Changing a minibinder against an ABC transporter domain

The binder covered a surface of helices, strands and loops, where hydrophobic patches lay beside charged side chains and exposed backbone. This surface belonged to an ABC transporter domain-containing protein from the Terrabacteria group.

Target sequence, possibly a single domain: MSDISYSFEKGKLYAITGRSGAGKTTLLSLICGLATPTSGSILLNGKDISSLNRYDYRSHDIGVIFQSFNLLPKLTARENVILSMDIAGYPCEDKKAHADEVLKKVALGQKEADRRILKLSGGQQRVAIARALSYSPQILVADEPTGNLDPDTQNEIMKIFLNLAHEDGRCVILVTHSKEVAAAADEVYRL

Starting sequence of the 84-residue minibinder: MYTEEEVEELMKKLDKLIDSGEATEEELKKVLDEYLKIAEDVGLNYKEIVDQILEEKDIEIRYIKAAVFGSAVAKGYLERLKNR

Predicted complex (target, then binder):
């Protein structure tokens, strides 16, 4: 992919739209620090991501939410979040309390935190977002995060993303073909 | 026990495999299994996560999942070494 120049700022929610095959997954790879654009640049708060240490970026600065994600269905929501913290080696004296705090940001209270994710309404998406938040990344990028959801659940998930951008000050980037998601975004980039 | 240099070499190995664009599922599994050994050295078992990464049918998404997982495991291991 060439001649790509995008700028992403903290505190805003971006929608990246386009038809299937327009290069959305390739752009996702660039945002995640797997590759460098042949020409053009991707800026995060004015800094080119190609200038960053790619391993630190991928492990600390960015949280990635996949449409087909790697949740462990035998674990509770809390246990899935703690697992992500454990993988990253996140220094935390009270992992349970931190996991509960993160789950609250996705509207899962303590009762829901102790349930297996398959027993939660909209739970896979909410827990996937919470896992991506677990090590406090400044940037969240999601691949079709509402693509399999009914309209009411989609609206709830979108409110979560908007709050993460507008209230928590994170940079939120949603890769999607949904017109409803695009309409709710602060800025839209069309591929 | 793994040194910082050994962990860094593993991360480069994964990135080189991904950059080739032609990694077989078996080649990717071999590299991810090395990450499992690193995790095992600190008492952690991520085999189920590696299995899920390998089940991803979209090869570009599989690479993203592998790279994000590998970077997290490697950096998490190095963080733990600082406290030993």
């Amino acid at each position: 992919m060439s001649d790509i120049s995008y700028s992403f700022e903290k505190g805003k929610l971006y929608a990246i739209t386009g038809r299937s095959g327009a290069g959305k997954t390739t752009l996702l790879s660039l945002i995640c620090g797997l590759a460098t654009p042949t020409s053009g640049s991707i800026l995060l708060n004015g800094k080119d991501i190609s200038s960053l240490n790619r391993y630190d970026y991928r492990s600390h600065d960015i949280g990635v939410i996949f449409q087909s994600f790697n949740l462990l269905p035998k674990l509770t929501a809390r246990e899935n979040v703690i697992l992500s913290m454990d993988i990253a080696g996140y220094p935390c004296e009270d992992k349970k309390a931190h996991a509960d705090e993160v789950l609250k940001k996705v509207a899962l209270g303590q009762k829901e935190a102790d349930r297996r994710i398959l027993k939660l309404s909209g739970g896979q998406q909410r827990v996937a977002i919470a896992r991506a938040l677990s090590y406090s990344p400044q940037i969240l990028v999601a691949d079709e995060p509402t693509g399999n959801l009914d309209p009411d659940t989609q609206n709830e998930i979108m409110k979560i993303f908007l709050n993460l951008a507008h209230e928590d000050g994170r940079c939120v980037i949603l890769v999607t073909h949904s017109k409803e998601v695009a309409a709710a975004a602060d800025e839209v980039y069309r591929l | 026990m793994y040194t910082e240099e050994e962990v860094e070499e593993l991360m480069k190995k994964l990135d080189k495999l991904i950059d080739s664009g032609e990694a077989t599922e078996e080649e990717l599994k071999k590299v991810l299994d090395e990450y499992l050994k690193i995790a095992e050295d600190v008492g952690l078992n991520y085999k189920e996560i590696v299995d899920q990464i390998l089940e991803e049918k979209d090869i570009e998404i599989r690479y993203i999942k592998a790279a994000v997982f590998g970077s997290a495991v490697a950096k998490g291991y190095l963080e733990r070494l600082k406290n030993r």

All structures, and each verdict on whether binding rose, fell or held steady, were computed rather than measured. Binder helix 4 ran across the site, from target T25 and F66 to Y55 and D56. Helix 1 met target R54, Y55 and R58, while helix 3 lay against the target's N70 to L72 loop. Each round began from the parent sequence, the best design up to that point.

Round 1 made A74G in helix 4, where the alanine had no lasting contact with the target. Predicted affinity increased, and the change entered the parent sequence. The glycine made no lasting contact either. Binder S71 now rested against target R58, so a small adjustment of the helix may have helped indirectly.

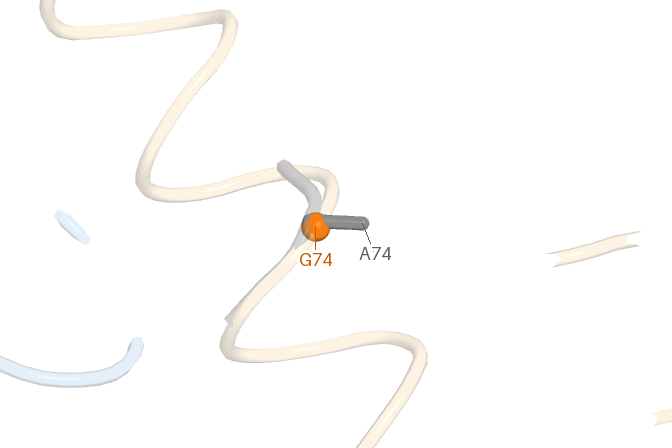
A74G, with no target residue near enough to draw; close-ups show old side chains in gray, new ones in orange and target residues in blue. Each close-up shows one of several predicted models, with close polar atoms joined by dashes; the text goes by what most predictions agree on, which may be fewer bonds.

Round 2 tried S71N in helix 4, replacing a serine that touched target Y55 and R58 and hydrogen-bonded to the arginine. Predicted affinity decreased sharply, and the change was dropped. The asparagine kept only Y55, and contacts shifted around binder helix 3. The larger side chain probably could not reproduce the serine's fit against R58.

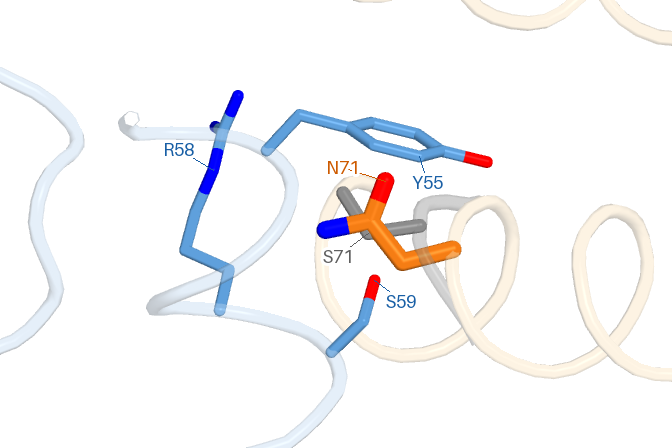
S71N beside target Y55, R58 and S59.

Round 3 combined M11Q/Q52L/E60K. Binder M11 in helix 1 lay on target Y55, and E60 in helix 4 on target T25. Q52 in helix 3 touched target N70 and hydrogen-bonded to the backbone of L71. The set was expected to reduce affinity and was discarded. The packing partners remained, and K60 bonded to target T26, but leucine's side chain could not make the backbone bond, one plausible cause of the decline.

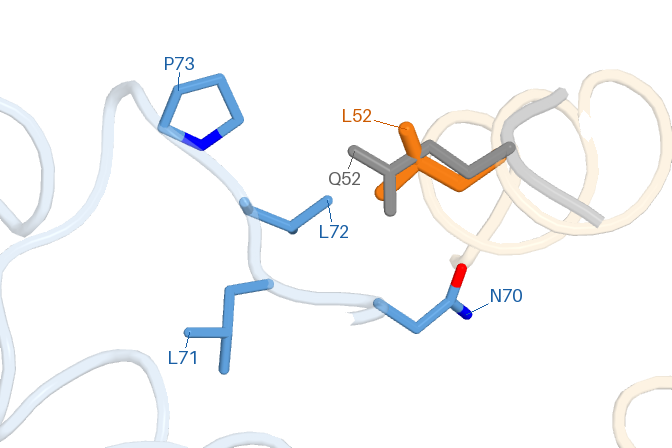
Q52L with target N70, L71, L72 and P73.

Round 4 introduced E48F/Q52R/K65N. Alongside Q52 in helix 3, E48 leaned on target L72, while K65 in helix 4 touched target F66 and hydrogen-bonded to N70. By the model, this design was far less likely to bind, so the parent sequence stood. F48 added target L83 and N65 added target F69, but the bonds to L71 and N70 disappeared. Extra packing apparently did not compensate for them.

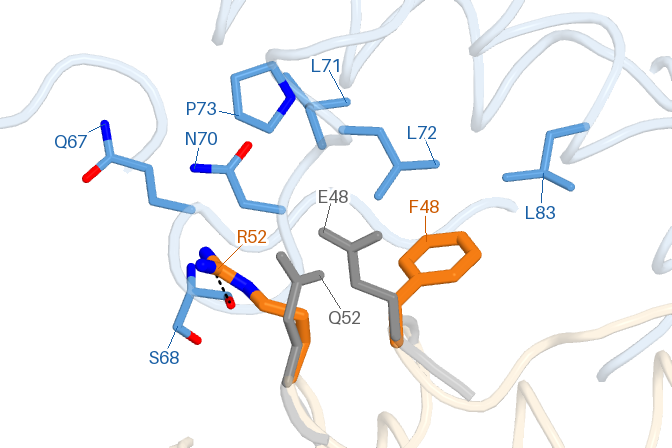
Q52R and E48F near target N70, L71, L72 and L83.

Round 5 made Q52M/Y63L/I64Y, altering the glutamine at the target loop and two helix 4 residues. Y63 grazed target L34, and I64 nestled among target L28, S29, C32, L34 and F66. A large decrease in predicted affinity ruled the set out. The binder could not be placed reliably, leaving no contacts to interpret, though tyrosine may have been too bulky for the isoleucine's hydrophobic site.

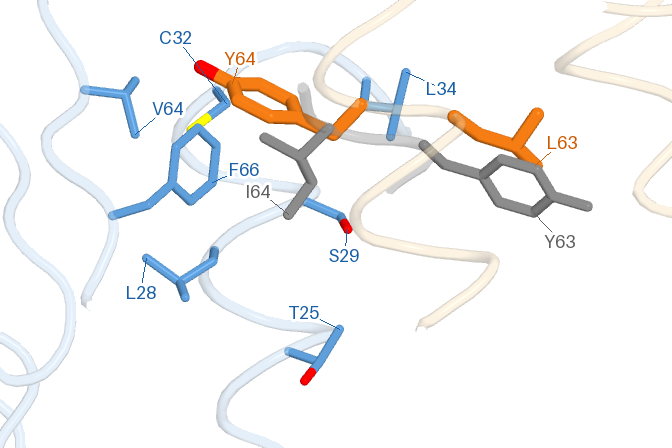
I64Y and Y63L among target L28, S29, C32, L34 and F66.

Round 6 tested Q52L/I61V/R80Y. Besides Q52, with its bond to target L71, this involved two helix 4 residues: I61 lay on target T25 and F66, and R80 bonded to the backbone of target D86, near the like-charged K95. The changes were expected to reduce affinity greatly and were not kept. No dependable complex emerged, so lost hydrogen bonds and valine's smaller surface remained only possible causes.

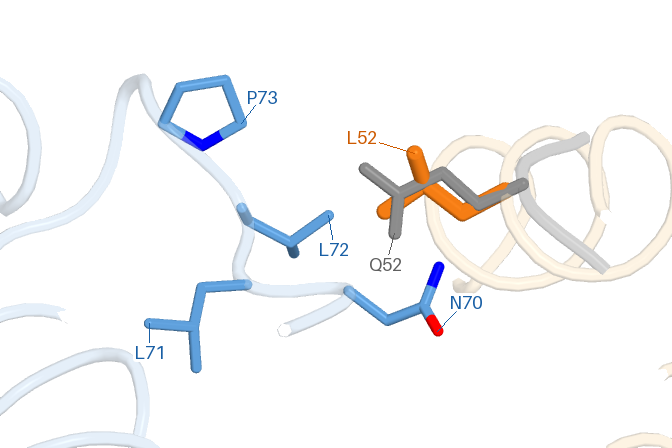
Q52L facing target N70, L71, L72 and P73.

Round 7 brought L44I/Q52Y/K65R. Binder loop residue L44 brushed target D86, while Q52 and K65 bonded to target L71 and N70, respectively. Predicted affinity fell steeply, leaving the parent sequence in place. The binding arrangement was too uncertain to explain the result, although larger side chains might have crowded the target loop.

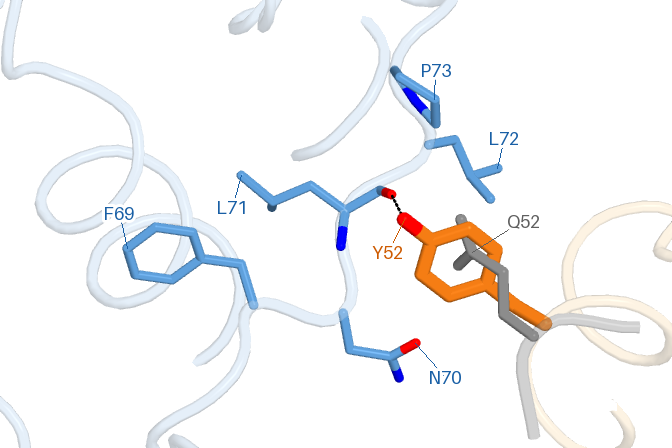
Q52Y alongside target F69, N70, L71, L72 and P73.

Round 8 applied K75E/E79D/R80L to helix 4. K75 touched target Y55 and S59 and formed a salt bridge with D56, E79 skimmed target G89, and R80 held the target D86 backbone. The model made binding much less likely, and the set was rejected. No trustworthy pose was available, but on chemical grounds E75 might have repelled D56, and leucine could not replace arginine's hydrogen bond.

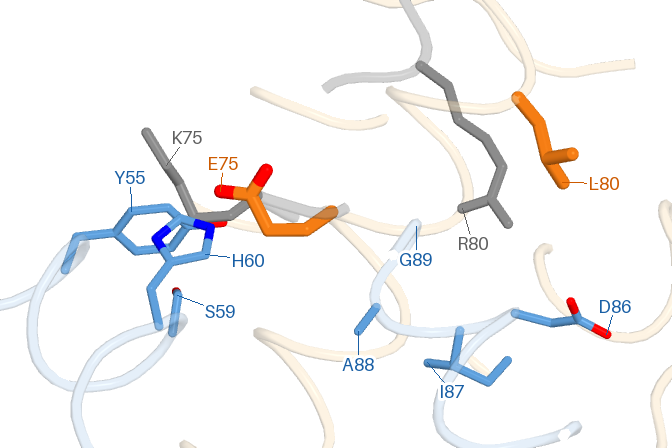
K75E and R80L with target Y55, S59, H60, D86 and G89.

Round 9 made I18Y/V68Q/A72Q. I18 in helix 1 had no stable target contact. In helix 4, V68 only just reached target R58 and V64, as A72 did target S59, I87 and A88. The combination was expected to enhance affinity and became the parent sequence. Y18 settled on target L34 and A35. Q68 hydrogen-bonded to target Y135 and the backbone of R58 and I62, while Q72 bonded to the target S59 backbone and pressed against S59, I87 and A88. Longer side chains seemingly filled underused space and reached polar partners, though no change could be credited alone.

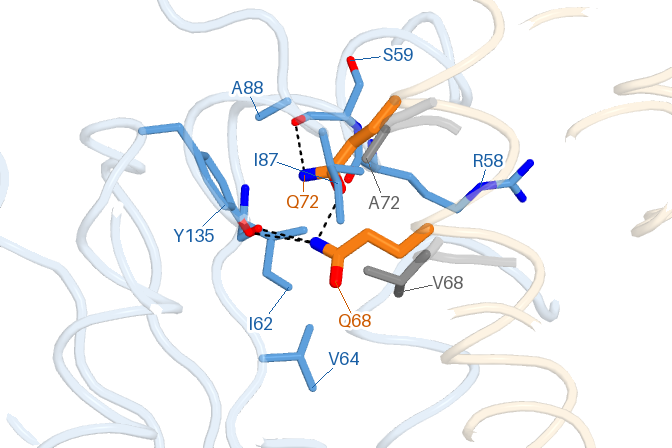
A72Q and V68Q amid target R58, S59, I62, I87, A88 and Y135.

Round 10 tried K12E/D19E/E79K. In helix 1, K12 lightly touched target Y55, whereas D19, like E79 in helix 4, had no regular partner. Predicted affinity was essentially unchanged, and the parent sequence stayed. E12 grazed target Y55, E19 target R54, and K79 target H60 and G89, probably too loosely for their charges to matter.

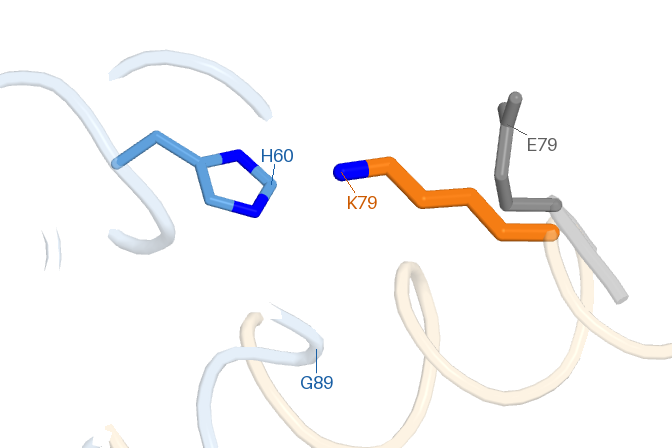
E79K near target H60 and G89.

Round 11 combined Q52K/E60K/S71E, replacing residues that hydrogen-bonded to target L71, S29 and R58, respectively. Predicted affinity decreased greatly, and none was retained. E71 formed a salt bridge with R58 and K60 bonded to target T26, but the L71 and S29 bonds vanished. Losing Q52 or enlarging residue 71 may have outweighed the attractive charge pair.

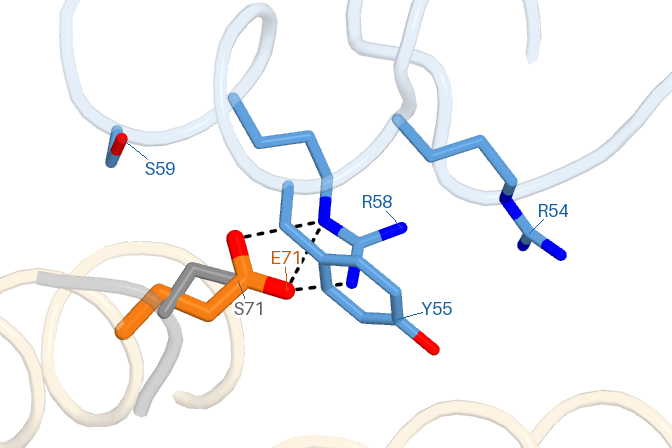
S71E with target R54, Y55, R58 and S59.

Round 12 introduced I49V/Q68R/V73R. I49 in helix 3 touched target L72, L83 and I87, Q68 bonded to target Y135 and nearby backbone, and V73 in helix 4 brushed I87. The design was about as likely to bind, by the model, and was not adopted. V49 kept only I87. R68 retained Y135 and met target V64 but lost the backbone bonds, while R73 gained bonds to the target D86 and I87 backbone. Gains and losses may have cancelled.

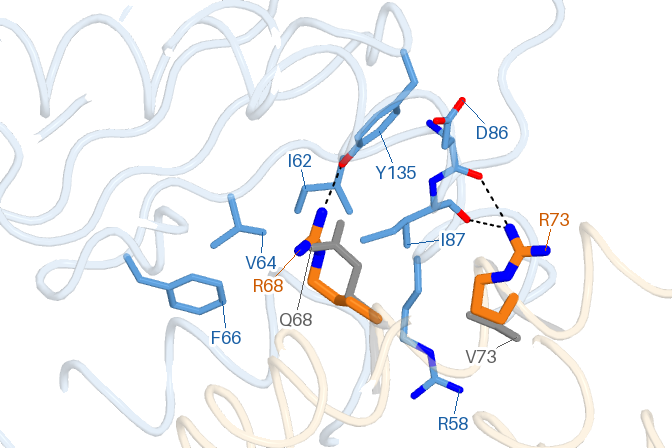
Q68R and V73R near target R58, V64, D86, I87 and Y135.

Round 13 made E79K alone, at a helix 4 position lacking a consistent partner. Predicted affinity held roughly level, so the parent sequence kept its glutamate. The lysine merely skimmed target G89, suggesting that this position was peripheral.

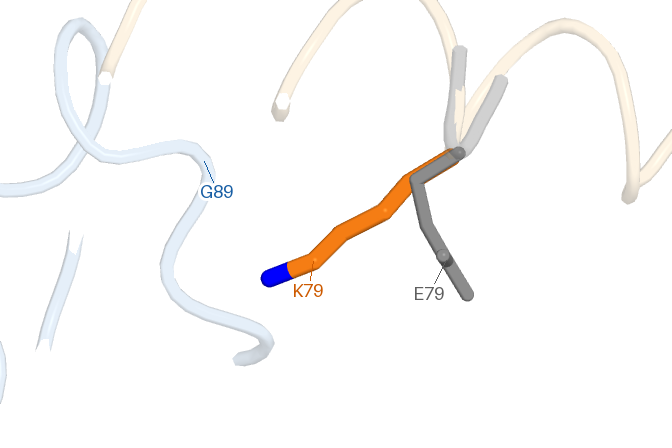
E79K beside target G89.

Round 14 tested L44F/E60V/G76A. Neither loop residue L44 nor G76 in helix 4 had a persistent contact, while E60 touched target T25 and hydrogen-bonded to S29. Predicted affinity increased, and all three changes were carried forward. F44 lay against target D86, V60 kept T25 without the S29 bond, and A76 lightly met target I87, A88 and G89. Added packing, or alanine's preference for helices, may have offset several lost contacts, but the contributions were not separated.

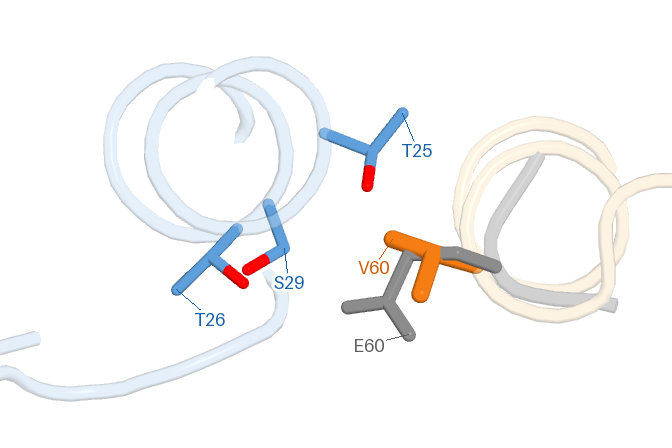
E60V with target T25, T26 and S29.

Round 15 made F44L/A67E/V73M. Loop residue F44 rested on target D86, and in helix 4, A67 touched target R58 and V73 grazed target I87. The set was expected to reduce affinity and was left out. E67 formed a salt bridge with R58 and M73 packed against I87, but L44 lost its contact, and binder Y46 and R80 lost their bonds to the D86 backbone. Loosening around D86 may have cost more than the new contacts supplied.

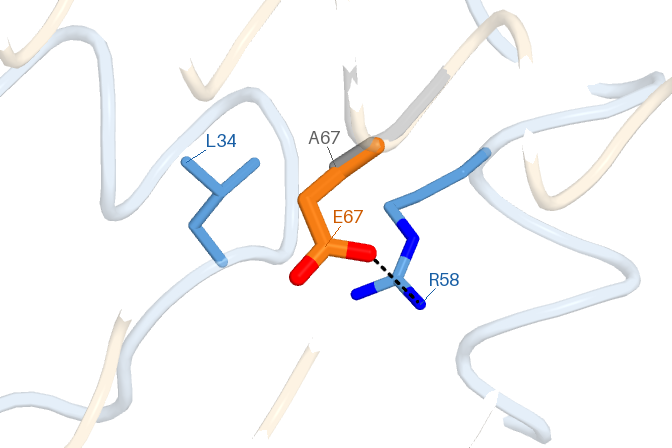
A67E beside target L34 and R58.

The best design overall came from round 14 and carried I18Y/L44F/E60V/V68Q/A72Q/A74G/G76A. Its interface was modelled with confidence, and its predicted affinity was far above that of the starting design.

Final sequence: MYTEEEVEELMKKLDKLYDSGEATEEELKKVLDEYLKIAEDVGFNYKEIVDQILEEKDIVIRYIKAAQFGSQVGKAYLERLKNR

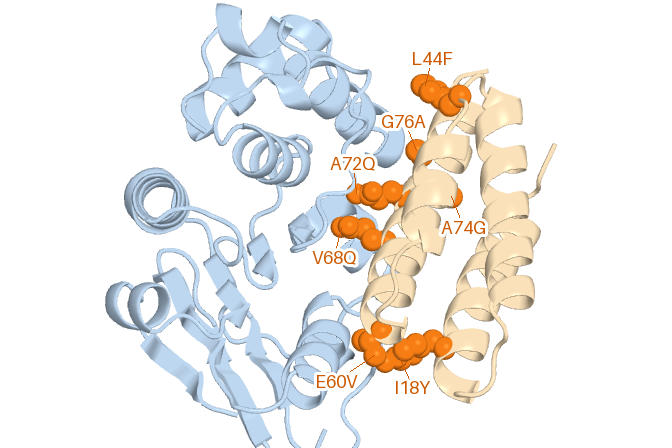
The final complex, with the target pale blue, the binder pale orange and side chains that differ from the start as orange spheres.

Taken together, the predictions favored hydrophobic binder residues at I61 and I64, against target F66, and at Y46 and I49, against target L83. Around these they favored side chains that hydrogen-bonded to target backbone: Q52, Q68, Q72, R80 and Y46 itself. Small, polar S71 suited target R58, while binder D15 and K75 complemented the charges of target R54, R58 and D56. Aromatic residues at binder positions 18 and 44, valine at 60 and alanine at 76 were favored only within groups, whereas glycine at 74 was favored on its own.

The predictions argued against enlarging binder S71 and, less directly, against replacing Q52, since every design lacking it fared worse but also carried other changes. Similar caution applied to a bulky residue at 64, an acid at 75, and replacing K65 or R80. New salt bridges to target R58 did not rescue designs that had given up hydrogen bonds to the target's backbone.